User: The target is the probable Fe(2+)-trafficking protein of Stutzerimonas stutzeri, and its site spans helices and neighboring loops.

Target sequence: MTRTVNCRKYNQELPGLERPPFPGQKGEDIYNNISRQAWDDWQKHQTMLINERRLNMMNAEDRKFLQGEMDKFFSGEDYAKAEGYVPPSE

Starting nanobody: QVQLQESGGGLVQPGGSLRLSCAASGFDIGYYWMYWVRQAPEKGLEWVSTILPYGGQPYYKDSVKGRFTVSRDNAKNTLYLQMNSLKPEDAAQYYCARIDTFDVDHDEIEYRGQGTQVTVSS

The predicted pose of the binder on its target:
């Protein structure tokens, strides 16, 4: 049976994760409030961020950046787009 | 109790291959960011590769990209590093590690094993 959550990102009841994606308060928050679809979408976005910005995962500042972006992504508010969009120059 | 044990190191010729293993106990590696790091004599720890939890995307230091492959077997609770086209600069003590990805106050390895030595010589 697939458990569901009231997904904070998509504002509807959707299939959830089978277990927290990592330990601690943030992992429990995602388990209880974020759908599998939203988690998968974040994984794609996170990958693009890491590659585009050449983040060092041993570096605390780079982990802090990703944590902030994850929080924005799951809040339903604006977040950094993967391509770092540059408007057309005139 | 959290434990990590690396194995599979050895002596190899330049251009050769090795596969490192990291057996984990006391936690489920599928829930954590898992790392390969290395340390050559008189140098600090150097990041090599990371694999993410839950659906696991790998990331690599540029100098090993295309030559090294990190993977995870959740059923065996084991992390792997396949190293191909080895170069003398890859010689080091290799460690697998678990780092608390959301501890933004500390740049420290939470858990690592004793390491396994990789030596590359002609």

How do they meet?

Reply: All structures and outcomes here are computed predictions, untested by experiment. With each chain numbered sequentially, not by an antibody scheme, CDR1 reaches the target loops around R19 and M57, CDR2 meets the helix bearing T47, and CDR3 lies along the helix bearing R63.

User: What happens in the first round, with binder mutations T to M at position 50 and Y to I at position 54?

Reply: Predicted affinity is about the same, so the starting design remains the parent sequence, the best so far. In CDR2, M50 gains packing against target I50 and M57, while I54 gives up the tyrosine's packing against target L17 and P21. These effects may cancel.

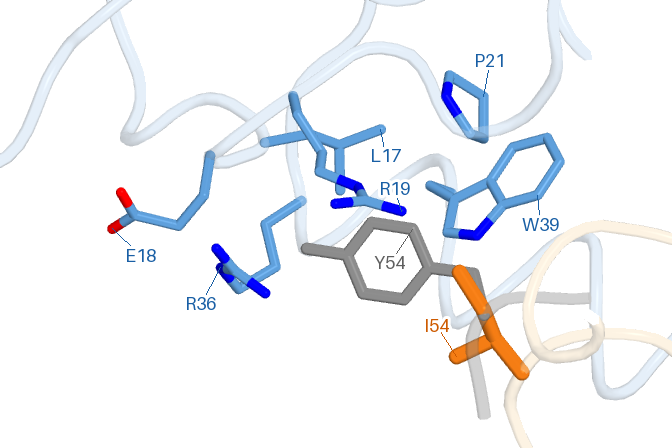
Y to I at binder position 54 near target L17 and P21, with the old side chain gray, the new orange and target residues blue. In every panel, a dashed line is a polar contact in that particular model; the text goes by what most predictions agree on, which may be fewer bonds.

User: And L to Q at position 52?

Reply: Predicted affinity decreases, and the parent sequence stays. The CDR2 leucine only grazes target Q43 and Q46. The variant cannot be placed reliably, so contacts do not explain the loss.

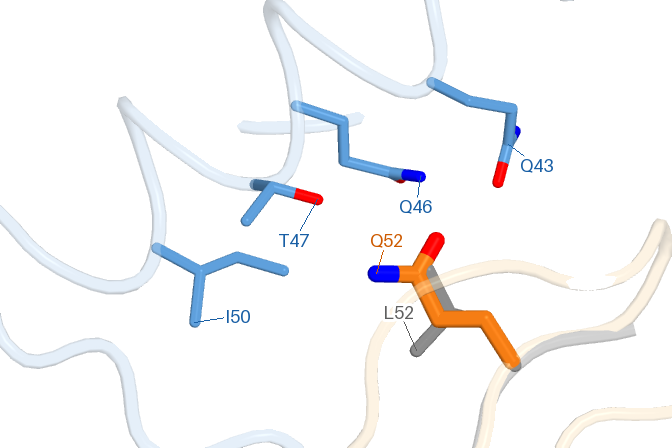
L to Q at position 52, overlaid on the parent pose near target Q43 and Q46.

User: What about F to Y at position 102?

Reply: Predicted affinity hardly moves, so the mutation is dropped. Either CDR3 ring rests against target F22, K26, Q67 and M70, suggesting the hydroxyl adds little.

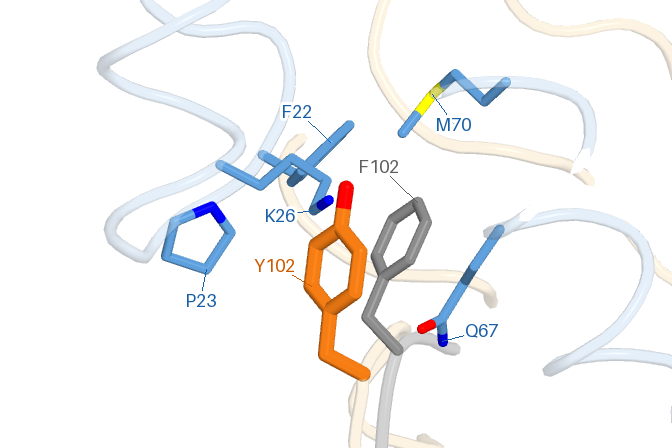
F to Y at position 102, near target F22, K26, Q67 and M70.

User: L to F at position 52?

Reply: This is predicted to stabilize the complex and joins the parent sequence. Where leucine scarcely reached the target, phenylalanine packs against its Q46, I50 and M57. The larger nonpolar side chain probably fills space over this partly hydrophobic patch.

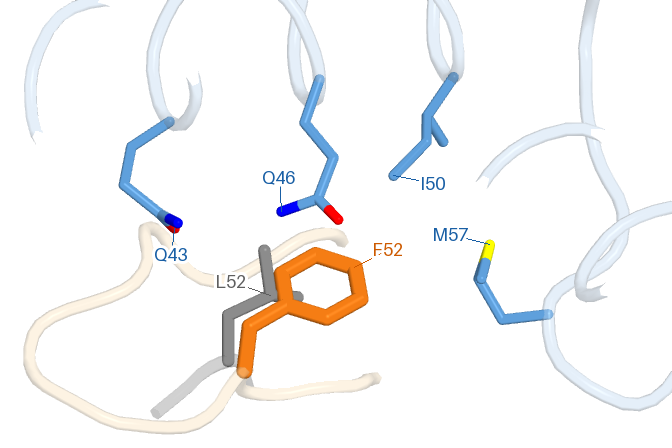
L to F at position 52, near target Q46, I50 and M57.

User: How about Q to N at position 57 with D to H at position 105?

Reply: Predicted affinity increases, and both carry forward. In CDR2, the shorter N57 turns a glancing contact with target T47 into a hydrogen bond. In CDR3, D105 brushed target A60, whereas H105 has no consistent partner. Neither mutation can be credited alone.

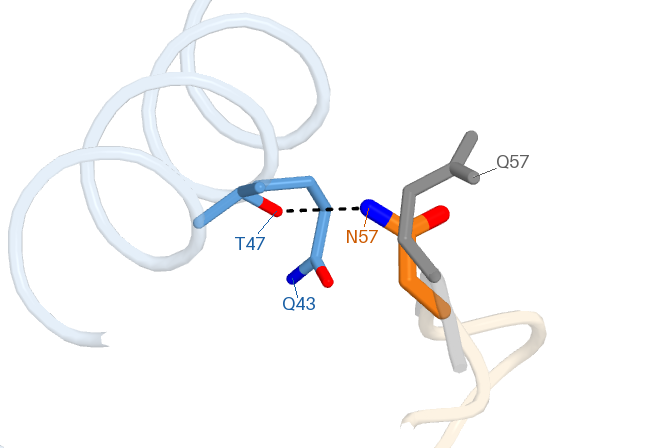
Q to N at position 57, near target Q43 and T47.

User: D to W at position 28 with D to Y at position 107?

Reply: The pair leaves predicted affinity essentially unchanged and is not kept. In CDR1, W28 trades a salt bridge with target R19 for packing against it. Position 107 in CDR3 goes from skimming target A60 to a backbone hydrogen bond with target R63.

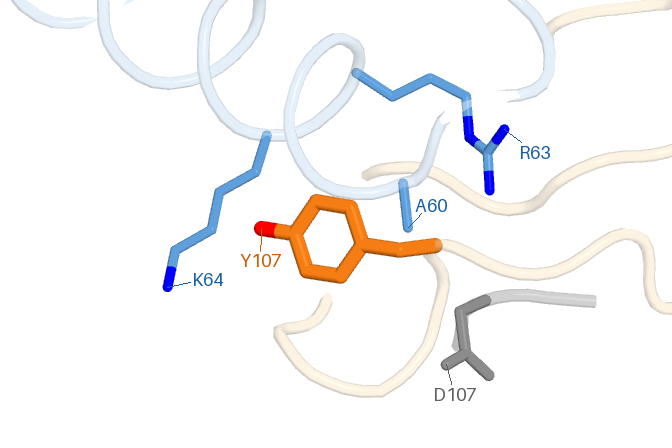
D to Y at position 107, near target A60, R63 and K64.

User: What follows from Y to F at position 35 with Y to D at position 54?

Reply: Predicted affinity decreases sharply, and both are discarded. In CDR1, Y35 hydrogen-bonded to the backbone of target M57, which a phenylalanine ring cannot do. Binder Y54 lay against target L17, R19, P21 and W39 and hydrogen-bonded to E18 and R36. Either loss could matter, but the variant's placement is too uncertain to tell.

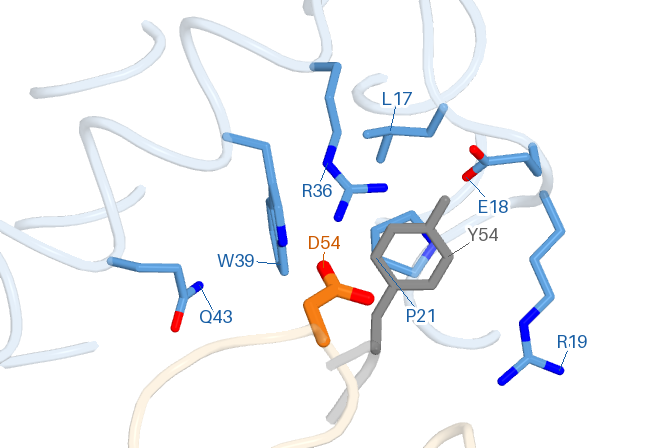
Y to D at position 54, overlaid on the parent pose near target E18, R36 and W39.

User: Y to V at position 31 with F to L at position 102?

Reply: Together they are predicted to stabilize the complex, giving a new parent sequence. In CDR1, V31 keeps contact with target P21, F22 and P23 but leaves R19. Binder L102 loses the ring's packing against target F22 and just reaches Q67. Binder Y32, P53 and Y59 gain contacts, so the smaller side chains may let other residues settle closer.

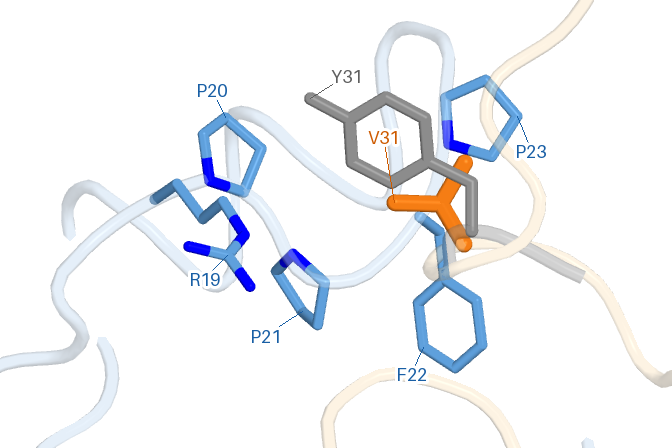
Y to V at position 31, near target P21, F22 and P23.

User: And Y to Q at position 54?

Reply: Predicted affinity decreases greatly, so tyrosine stays. Glutamine still touches target P21 and W39 and hydrogen-bonds to R36 and W39, but loses L17, R19 and the E18 backbone. Polar bonds apparently cannot replace the ring's broad packing.

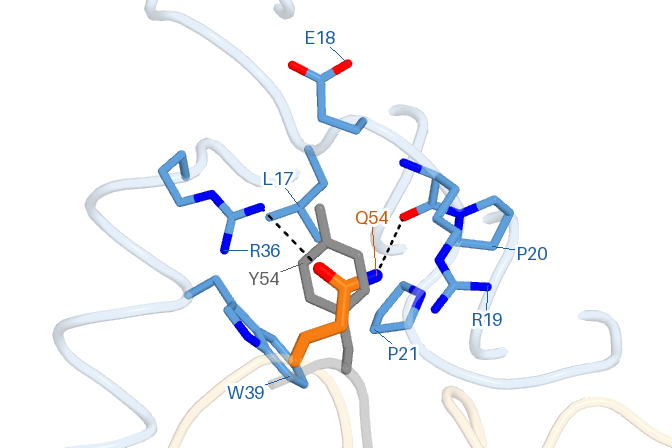
Y to Q at position 54, near target L17, P21, R36 and W39.

User: P to A at position 53?

Reply: This is predicted to destabilize the complex severely and is rejected. The CDR2 proline rested against target F22, and the alanine variant has no dependable pose. Proline's rigidity may hold the loop in shape.

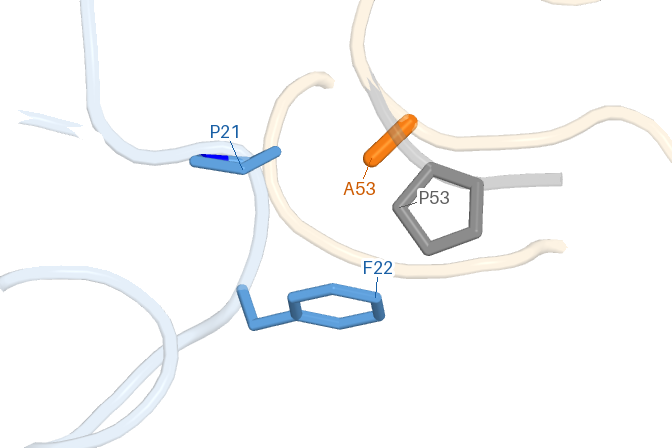
P to A at position 53, near target P21 and F22.

User: What about P to F at position 53?

Reply: Predicted affinity again decreases steeply, and proline remains. Phenylalanine reaches target P21 and W39 as well as F22, but binder N57 and Y59 lose hydrogen bonds to target T47 and Q46, respectively. Loop geometry seems to outweigh added contact.

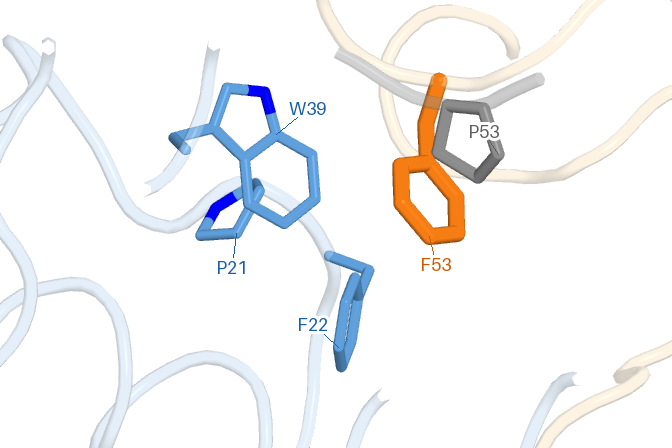
P to F at position 53, near target P21, F22 and W39.

User: I to E at position 99 with H to I at position 106?

Reply: This CDR3 pair is predicted to destabilize the complex strongly and is dropped. Binder E99 replaces packing against target R63 with a salt bridge, and I106 meets target M58 and R63 where histidine grazed A60. However, binder W33 loses target R63 and L66, and binder Y35 loses its bond to target M57. Those losses, or the cost of burying a charge, may dominate.

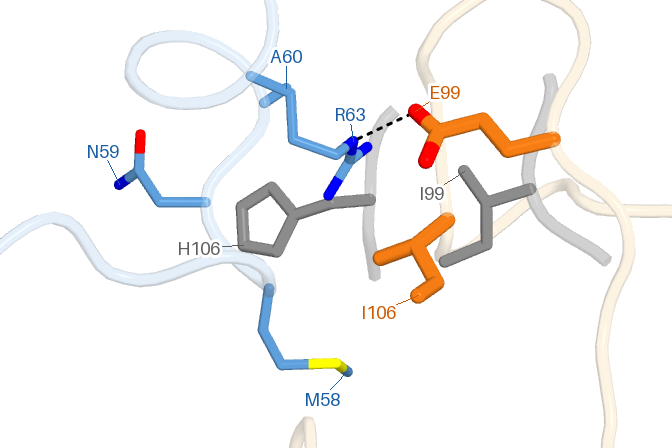
I to E at position 99 and H to I at position 106, near target M58 and R63.

User: V to D at position 31 with G to N at position 55?

Reply: Predicted affinity increases, and both enter the parent sequence. Binder D31 retains target P23 but releases P21 and F22. In CDR2, where glycine had no lasting contact, N55 hydrogen-bonds to target W39 and lies against Q43. That plausibly helps, though this round does not separate the mutations.

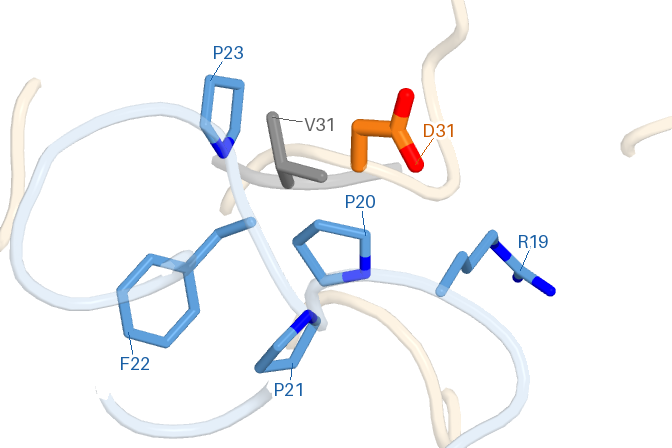
V to D at position 31, near target P21, F22 and P23.

User: T to H at position 101?

Reply: The mutation is predicted to stabilize the complex and is kept. Both CDR3 residues pack against target R63 and bond to it through their backbone. Elsewhere, binder T50 gains target M57 while binder F52 loses target L66, so the contacts offer no clear explanation.

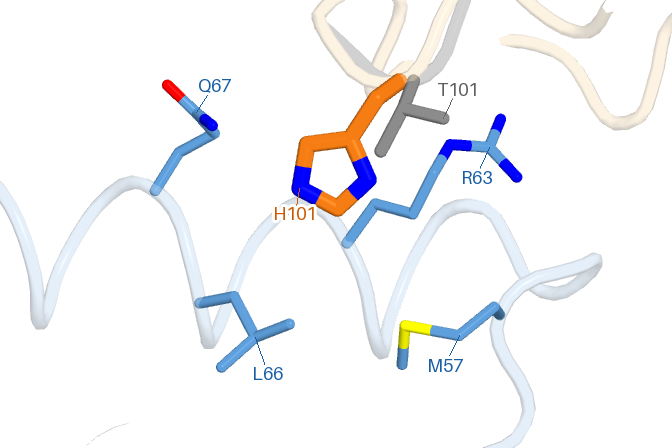
T to H at position 101, near target R63, L66 and Q67.

User: H to E at position 101 with V to Y at position 104?

Reply: Predicted affinity decreases, so the parent sequence stands. Binder E101 loses both interactions with target R63 and only skims Q67, while Y104, like valine, rests on target R63 and K64. Position 101 looks the likelier cause, but it is not isolated.

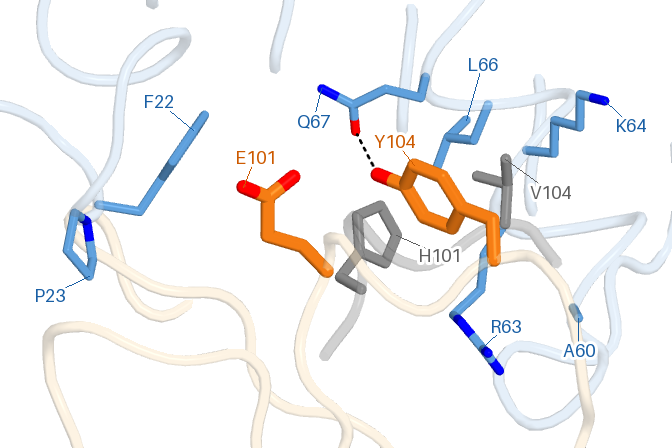
H to E at position 101 and V to Y at position 104, near target R63, K64 and Q67.

User: And Y to I at position 35?

Reply: There is a large decrease in predicted affinity, and tyrosine is retained. Isoleucine still touches target M58 but loses both the packing and the backbone hydrogen bond at M57. Tyrosine's reach and hydroxyl probably suit this exposed backbone.

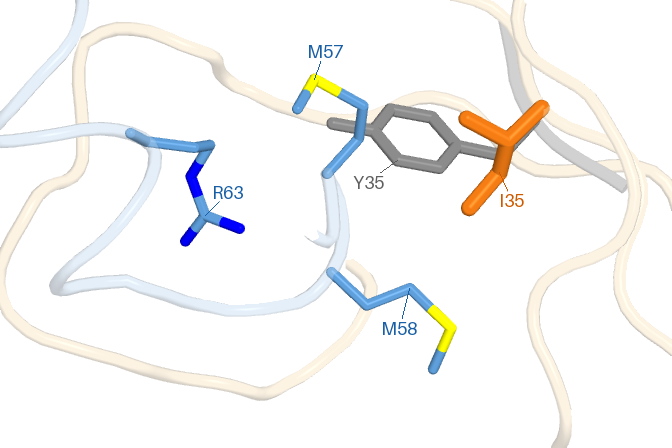
Y to I at position 35, near target M57 and M58.

User: Which design is best overall?

Reply: The parent sequence that gained H101, with predicted affinity far above the start. It also carries D31, F52, N55, N57, L102 and H105.

Its sequence: QVQLQESGGGLVQPGGSLRLSCAASGFDIGDYWMYWVRQAPEKGLEWVSTIFPYNGNPYYKDSVKGRFTVSRDNAKNTLYLQMNSLKPEDAAQYYCARIDHLDVHHDEIEYRGQGTQVTVSS

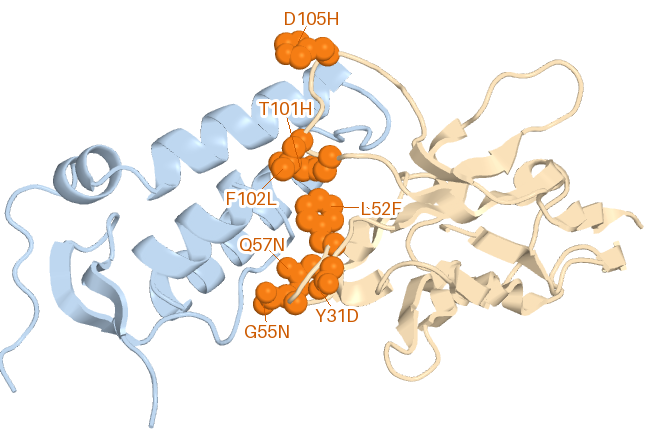
The final complex, with the target pale blue, the binder pale orange and mutated side chains as orange spheres.

User: What does this target want from a binder?

Reply: The predictions favor hydrophobic cover for target I50, M57 and M58, supplied by binder F52 and framework V37 and W47, with binder Y35 bonding to the target backbone. In CDR2, they favor proline at 53 and tyrosine at 54 against the target's proline-rich loop, and possibly asparagines at 55 and 57 for hydrogen bonds to its helix. In CDR3, they favor histidine at 101 against target R63. Binder positions 31 and 102 appear more tolerant.

They argue against replacing binder Y35 or P53, against glutamine at 52 or 54 and, from paired mutations only, against acidic residues at 54, 99 or 101.